# Side-chain swaps in a minibinder against a peptidase C51 domain-containing protein

The target is a peptidase C51 domain-containing protein from *Adineta steineri*, and the sequence used here may represent a single domain of it. Its binding site consists mostly of loops, with contributions from helices and strands, and presents a mixture of aromatic, polar and charged side chains.

Target sequence: MVRYNEVLGIASTNVPAYSNGDDNYFSGEHCYFNGIFTGFKWQCVEFARRWLLIRKSCTFKSINTAADGWRELSSIERVTDGKKFPLIAHSNGSSTLPKKDSLLIYSRCRDLPFGHIAVITEVGRDYIRIAEKNYRFSRWSNNYARQISMTIKDGGYYLTDRYNINGWMEIIENEPLQPLDETALG

Starting minibinder, 89 residues: NKKDDEAIAQAVELFATMNKGQLKSKYDHLVKMSKEKVPGFVKEHSDLFNELKELIELIISGDEKLDEYVDKLIKVVKKIMTELNKALN

Modelled complex:
């Protein structure tokens, strides 16, 4: 068990995932990064939002549940100038290869009544690697939380996990998004 | 108005977790926050808080109507927050 607020792991892009303690704990504490609300400590949506803020200078609007991001999110917004960048949903089994830096969205199910959201940090030949929070509660052994199997079938890319993956949401960077420069926030 | 909608949406995010084991703590947090902001609010709106508690128990039980219970939970939380915002204005 990793105690509340201790580091579970650090994503390869130097974004820490903090422990929420055990499976039943919820502190109720808000999290802000450079004055920008990221969510509740240390929930999956908070990690995804903070990752986007640190690595891409962007945030996304509040969503009803992690799973509802699949239907509710169509863009992210750069915090320095308000410019919007499209999010394109690719259903699991898409003919488009999963892309690094995409949001991975799990559907609702009995064990995940609100779904789940993670960030794809690496795409291999037959796997992806993700960074996430509030799914497992032990320390990461690597610079990613989990590796997920990927198979190619009839030209489609299938991610296989214990719980159902809706798909991944690709950020359309019509210009390269840069990590947050704290001096640009003023 | 849009500022109230944004505040309501952020409060709904309180329940945006994949882990059902945390639901009871999230309920307690909403009750505590409501009492701190508006004394007497939870008692005045006990029907909404009781409904939320019942929905949480149904979601934890893992019943096949899960999507229905989650959708209702979101609506009840939004209604609680709408009434809380009115009381604060």
């Amino acid at each position: 068990m990793v105690r509340y607020n201790e580091v579970l792991g650090i994503a390869s892009t130097n974004v820490p995932a903090y422990s929420n303690g055990d499976d039943n704990y919820f502190s109720g504490e808000h999290c802000y990064f450079n004055g920008i609300f990221t969510g509740f400590k240390w929930q999956c949506v908070e990690f995804a939002r903070r990752w986007l803020l640190i690595r891409k200078s962007c945030t996304f609007k509040s969503i009803n549940t992690a799973a509802d991001g699949w239907r509710e999110l169509s863009s992210i917004e750069r915090v320095t100038d308000g410019k919007k960048f499209p999010l394109i949903a690719h259903s699991n089994g898409s003919s488009t290869l999963p892309k690094k830096d995409s949001l991975l969205i799990y559907s609702r199910c009995r064990d995940l009544p609100f779904g789940h959201i993670a960030v794809i940090t690496e795409v291999g030949r037959d796997y992806i690697r993700i960074a996430e929070k509030n799914y497992r509660f032990s320390r990461w052994s690597n610079n990613y939380a989990r590796q997920i199997s990927m198979t190619i079938k009839d030209g489609g890319y299938y991610l296989t996990d214990r719980y159902n993956i809706n798909g991944w949401m690709e950020i359309i960077e019509n210009e390269p998004l840069q990590p947050l420069d704290e001096t640009a926030l003023g | 108005n849009k500022k109230d909608d944004e505040a309501i949406a952020q409060a709904v995010e309180l329940f945006a977790t994949m882990n059902k084991g945390q639901l009871k703590s999230k309920y307690d947090h909403l009750v505590k926050m409501s009492k701190e902001k508006v004394p007497g609010f939870v008692k005045e709106h006990s029907d909404l808080f009781n409904e939320l508690k019942e929905l949480i128990e149904l979601i934890i039980s893992g019943d096949e109507k899960l999507d229905e219970y989650v959708d209702k939970l979101i609506k009840v939380v939004k209604k609680i927050m709408t009434e809380l915002n009115k009381a604060l204005n």

The binder meets this site through its first helix, the loop that follows, and its second and fourth helices, with a small contribution from the third. Each mutant is made from the current lead, meaning the best design so far, and is compared with it. All structures and outcomes are computational predictions that have not been tested in the laboratory.

## Ala9Gln

Ala9Gln, in the binder's first helix, leaves the modelled interaction about as strong as before. Alanine only grazes the target's Ser62, whereas glutamine rests against it and hydrogen bonds to the target's Asn64 and the backbone of its Ile63. These added bonds bring no evident benefit, perhaps because they merely replace bonds to water. The starting design remains the current lead.

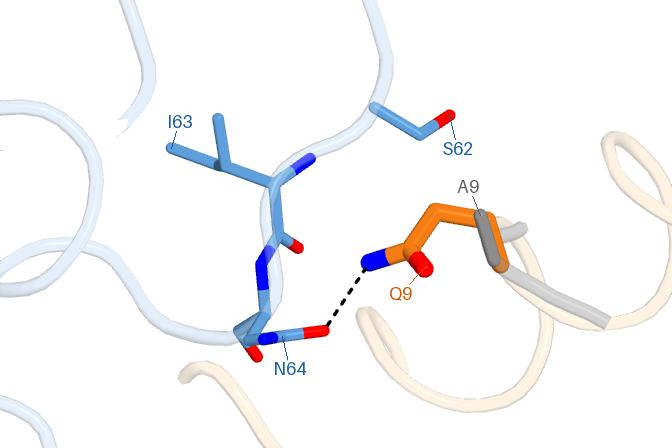
Ala9Gln is shown with the old side chain in gray, the new one in orange, and target residues Ser62, Ile63 and Asn64 in blue. Throughout, dashed lines are the polar contacts of just the one model drawn; the description keeps to bonds found in a majority of the models.

## Thr17Tyr

The Thr17Tyr mutant, altered in the loop after the first helix, underperforms in silico. Threonine hydrogen bonds to the target's Gln43 and Asn134, and tyrosine gives up both bonds to lie against the target's Val45. A large ring probably cannot put its hydroxyl where the short threonine does, so threonine stays.

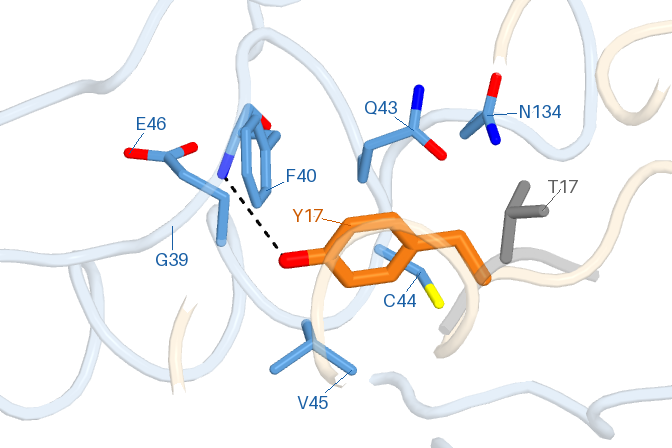
Thr17Tyr appears among target residues that include Gln43, Val45 and Asn134.

## Leu14Met

With Leu14Met in the first helix, the modelled interaction gets stronger. Both side chains sit against the target's Phe26 and Phe40, but unbranched, flexible methionine may fit these rings more comfortably. Nearby, binder Gln10 gains contact with target Phe40, while binder Glu13 loses its hydrogen bond to target Ser62. The mutant becomes the current lead.

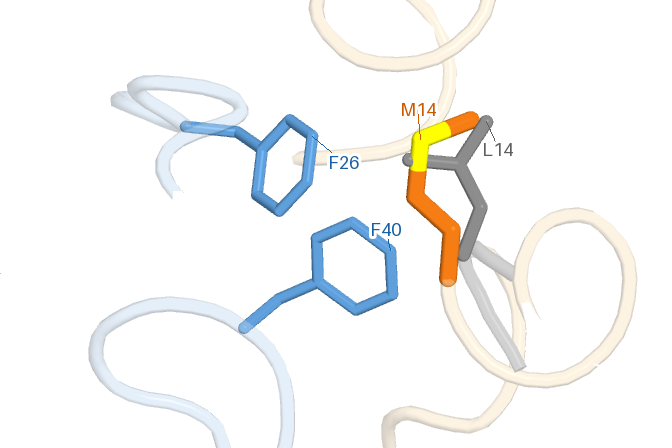
Leu14Met is drawn beside the target's Phe26 and Phe40.

## Met14Trp

Met14Trp, at the same position, is expected to hurt binding. Tryptophan retains both phenylalanine partners and also reaches the target's Gly28, hydrogen bonding to its backbone. Its neighbours rearrange, however: binder Gln10 leaves target Phe40, and binder Glu13 shifts from target Val45 to Phe40. The bulky indole may disturb more than it adds, and Met14 is kept.

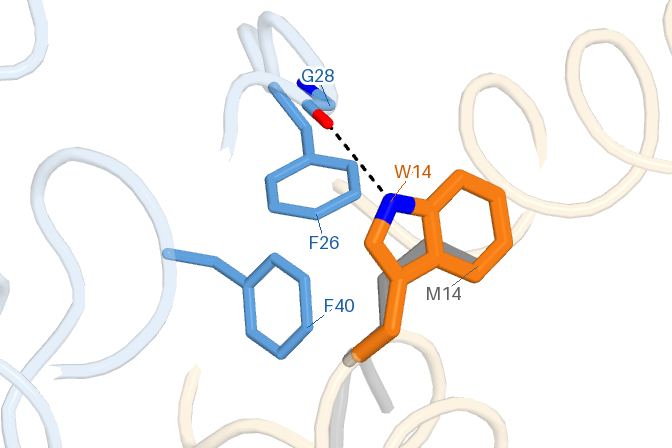
Met14Trp is shown with the target's Phe26, Gly28 and Phe40.

## Ser61Asn

Ser61Asn, in the third helix, makes no appreciable difference to predicted binding. Neither serine nor asparagine holds a lasting contact with the target, which is the likely reason that the exchange is tolerated. The swap is not carried forward.

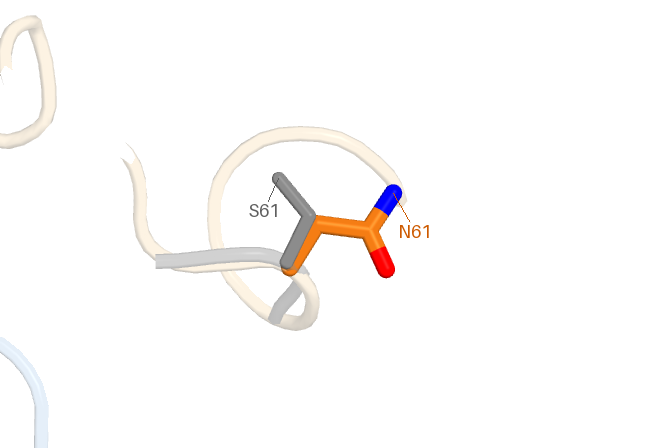
Ser61Asn is shown with no target residue near enough to be drawn.

## Glu13Leu

The modelled interaction gets weaker with Glu13Leu in the first helix. Glutamate lies against the target's Val45 and forms a salt bridge with its Arg49. Leucine keeps the valine contact and adds the target's Phe37 and Phe40, but has no charge to offer the arginine. The extra hydrophobic contact apparently cannot repay that loss, so Glu13 stays.

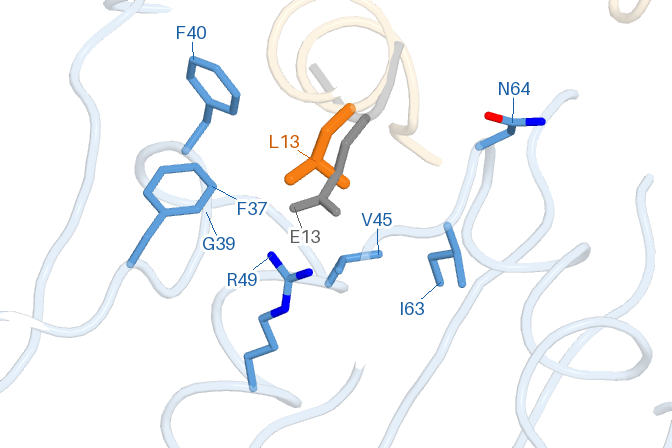
Glu13Leu is surrounded by target residues including Phe37, Phe40, Val45 and Arg49.

## Val70Lys

Val70Lys, in the fourth helix, underperforms the current lead in silico. Valine nestles among the target's Arg108, Pro113 and Phe114, of which lysine retains only Phe114. A long, positive side chain is plausibly a poor match for a largely nonpolar spot bordered by an arginine. The swap is set aside.

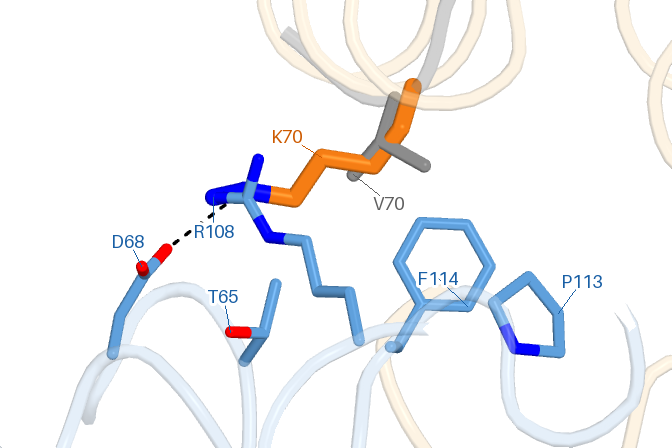
Val70Lys is drawn with nearby target residues, among them Arg108, Pro113 and Phe114.

## Gln22Met

The second-helix swap Gln22Met performs about level with the current lead in silico. Glutamine hydrogen bonds to the target's Gln43 and Asn134 and to the backbone of its Asp23 and Tyr25. Methionine forfeits these bonds, stays against target Asn24 and adds target Asn20. The contacts do not explain why losing this polar network costs so little. Gln22 is retained.

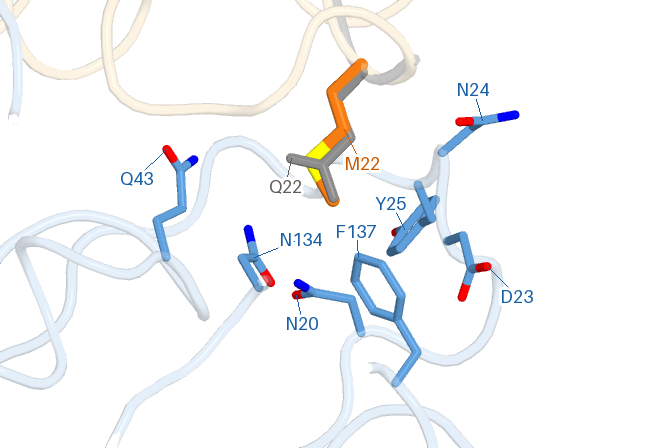
Gln22Met sits among target residues including Asn20, Asp23, Asn24, Tyr25, Gln43 and Asn134.

## Glu13Tyr

Glu13Tyr makes the modelled interaction much weaker. From the first helix, tyrosine spreads over the target's Phe37, Gly39, Phe40, Val45 and Arg49 and hydrogen bonds to the backbone of its Thr38. As with leucine, the salt bridge to Arg49 disappears, and the difficulty of accommodating a rigid ring may account for the larger penalty. The current lead is unchanged.

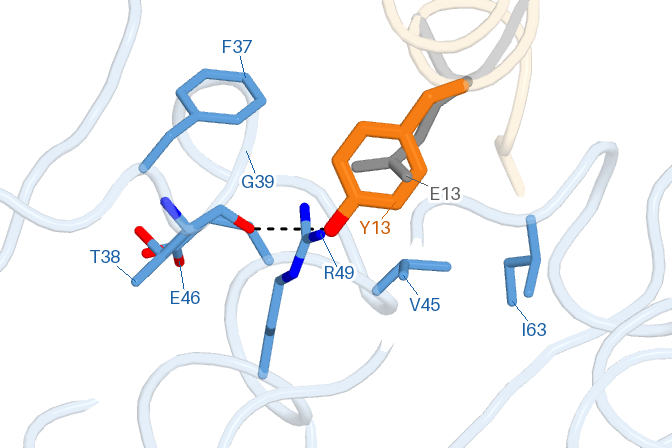
Glu13Tyr is shown near target residues including Phe37, Thr38, Val45 and Arg49.

## Asp67Glu

In the fourth helix, Asp67Glu is expected neither to help nor to hurt. Both acids form a salt bridge with the target's Arg108, whose flexible side chain can presumably adjust to a partner one methylene longer. The current lead keeps Asp67.

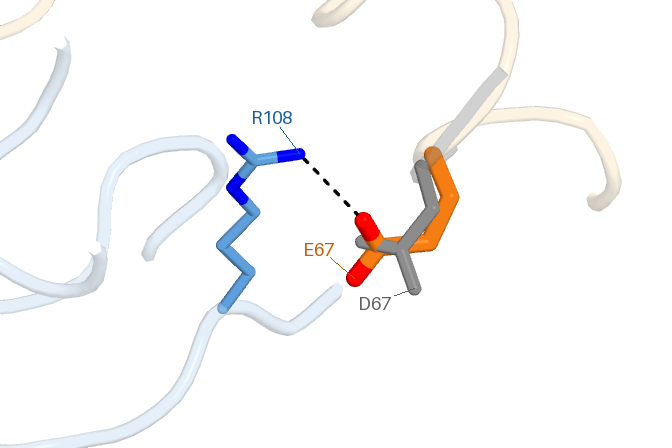
Asp67Glu is drawn next to the target's Arg108.

## Ala16Lys

Ala16Lys, in the loop after the first helix, underperforms by a wide margin in silico. Alanine rests on the target's Thr65. Lysine instead runs along the target's Ile63 and Asn64, with hydrogen bonds to its Ser62 and Ile63 and a main-chain bond to its Ala66. Meanwhile, binder Val12 loses target Asn64 and binder Glu13 loses target Val45, suggesting that the long side chain unseats the first helix. The swap is dropped.

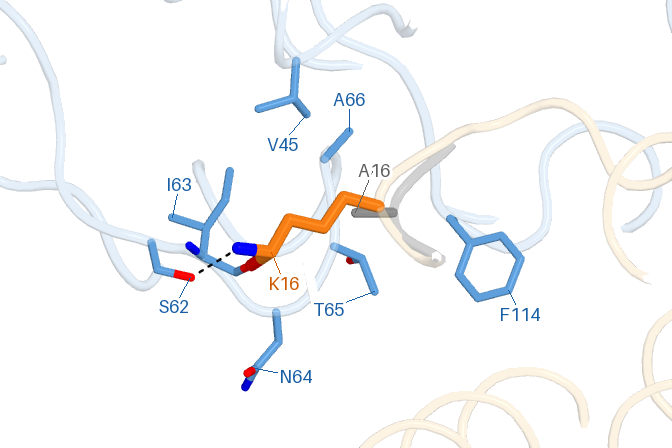
Ala16Lys appears beside the target's Ser62 to Ala66 segment, Val45 and Phe114.

## Val70Tyr

Val70Tyr is expected to hurt binding severely. Tyrosine reaches from the fourth helix to the target's Thr65 and Asp68, hydrogen bonding to the latter, and preserves valine's contacts with target Arg108 and Phe114. Like lysine, though, it loses target Pro113. Both results suggest that this position needs a compact side chain, and Val70 stays.

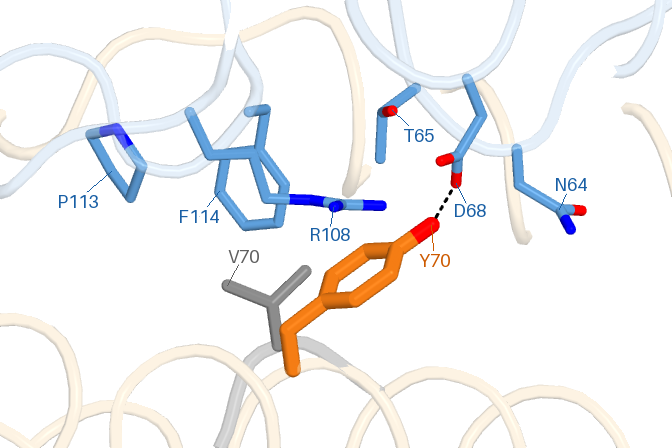
Val70Tyr is shown with target residues including Thr65, Asp68, Arg108, Pro113 and Phe114.

## Glu13Gln

With Glu13Gln, the modelled interaction gets weaker. Glutamine is nearly the same shape as glutamate, but offers the target's Arg49 a hydrogen bond in place of a salt bridge, and it moves from target Val45 to Phe40 and Ser62. Taken with leucine and tyrosine, this points to the negative charge as the important property, so glutamate is kept.

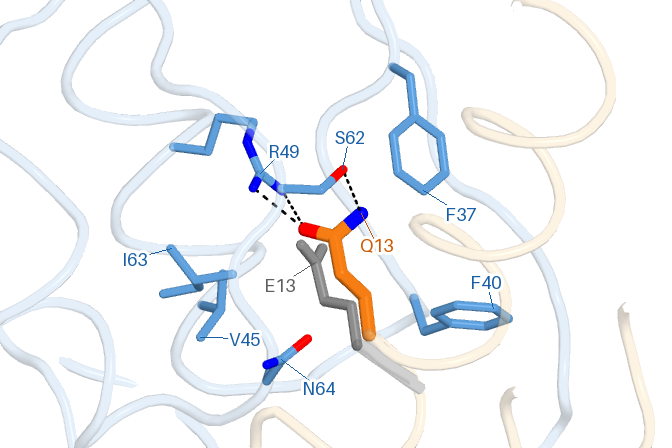
Glu13Gln is drawn among target residues including Phe40, Val45, Arg49 and Ser62.

## Asp71Ile

The fourth-helix mutant Asp71Ile underperforms in silico. Aspartate forms a salt bridge with the target's Arg108, while isoleucine finds no consistent partner on the target. The lost charge pair is the simplest explanation, although some distant contacts also lapse, including the bond from binder Thr17 to target Asn134. Asp71 remains in place.

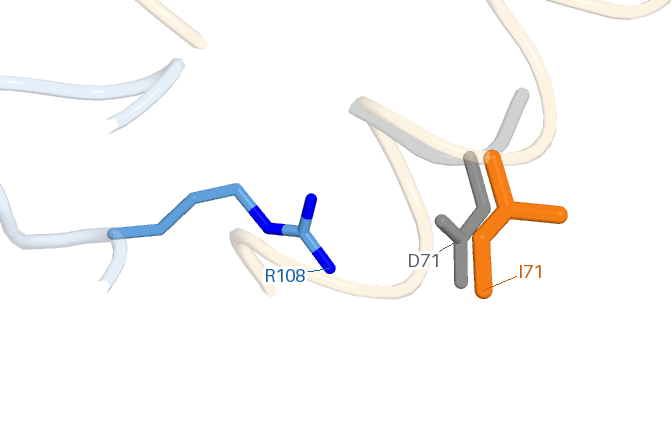
Asp71Ile is shown alongside the target's Arg108.

## Asp67Val

Asp67Val, one helical turn away, is expected to hurt binding. The salt bridge to the target's Arg108 gives way to a glancing contact. Because glutamate is tolerated here and valine is not, charge appears to matter more than exact side-chain length. The swap is not adopted.

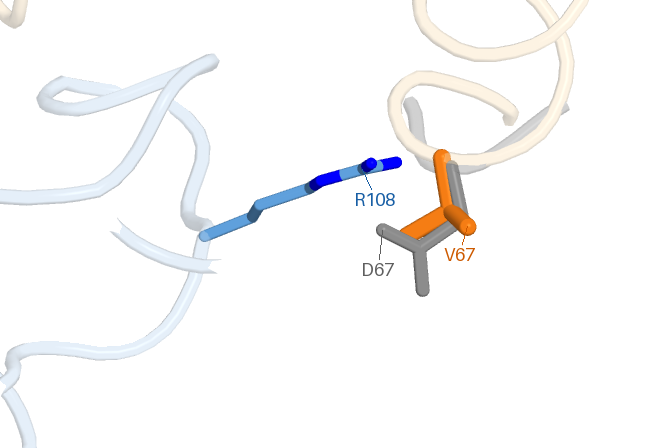
Asp67Val appears with the target's Arg108.

## Met18Ser

Met18Ser, in the loop between the first two helices, outperforms the current lead in silico. Methionine lies against the target's Leu112, His116, Asn134 and Tyr135, whereas serine only brushes Asn134 in this mutant. The contacts alone do not explain the gain. One possibility is that a small polar residue lets the loop settle with less strain. This mutant, which also carries Met14, becomes the current lead.

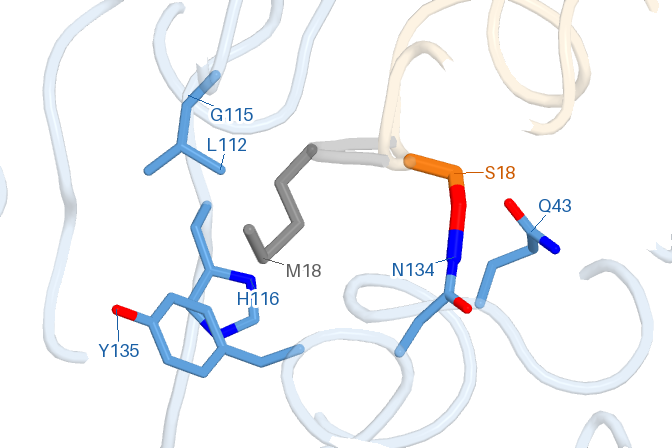
Met18Ser is drawn among target residues including Leu112, His116, Asn134 and Tyr135.

## Ala16Gly

Ala16Gly, in the same loop, makes the modelled interaction stronger. In the current lead, alanine touches the target's Thr65 and Phe114 and shares a main-chain hydrogen bond with its Ala66. Glycine keeps only that bond, while binder Glu13 gains packing against target Ile63 and a hydrogen bond to its backbone. Removing the methyl group may allow a closer approach or an easier backbone conformation, consistent with the poor showing of lysine. The swap joins Met14 and Ser18 in the current lead.

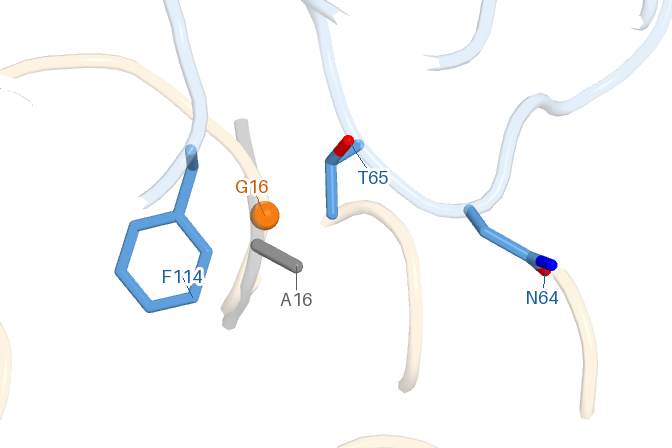
Ala16Gly is shown near the target's Asn64, Thr65 and Phe114.

## Met14Phe

The first-helix mutant Met14Phe underperforms in silico. Phenylalanine meets the same target residues as methionine, Phe26 and Phe40, but binder Glu13 no longer packs against target Ile63 and binder Ser18 loses a contact with target Cys44. As with tryptophan, a rigid ring may shift the surrounding interface. Met14 is retained.

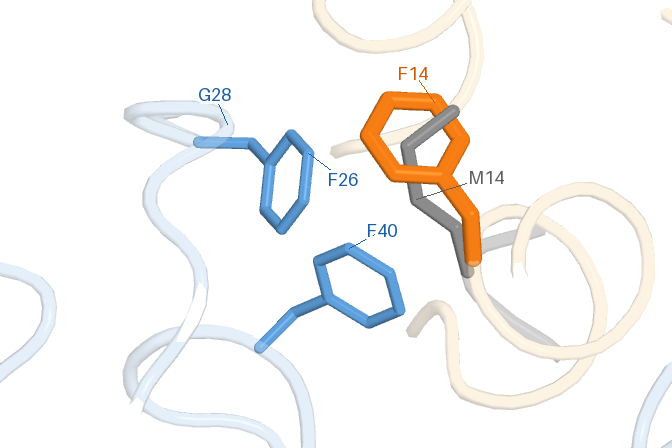
Met14Phe is drawn beside the target's Phe26, Gly28 and Phe40.

## Leu14Met + Ala16Gly + Met18Ser

The best design overall is Leu14Met + Ala16Gly + Met18Ser. It far outperforms the starting design in silico, and its interface is predicted with confidence. In this complex, binder Ser18 sits against the target's Cys44 and His116 and hydrogen bonds with its His116 and Asn134.

Final sequence: NKKDDEAIAQAVEMFGTSNKGQLKSKYDHLVKMSKEKVPGFVKEHSDLFNELKELIELIISGDEKLDEYVDKLIKVVKKIMTELNKALN

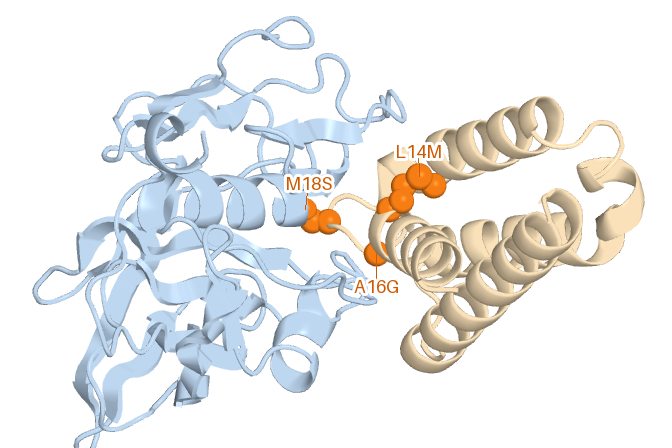
The whole final complex shows the target in pale blue and the binder in pale orange, with side chains that differ from the start as orange spheres.

## What this target wants from a binder

The predictions favor acidic side chains facing the target's arginines: binder Glu13 opposite Arg49, and binder Asp67 and Asp71 opposite Arg108, with glutamate serving about as well at position 67. At the hydrophobic patches, they favor a flexible methionine at binder position 14, against target Phe26 and Phe40, and a compact valine at binder position 70, against target Pro113 and Phe114.

In the binder's loop, the predictions favor small residues: glycine at 16, a hydrogen-bonding threonine at 17 and serine at 18. Binder positions 9, 22 and 61 each tolerate the one alternative tried. The changes to avoid are neutralizing the acids, placing aromatic rings at 13, 14, 17 or 70, and introducing lysine at 16 or 70. Several of these touch more of the target yet weaken predicted binding, so matching charge and size appears to matter more here than adding contacts.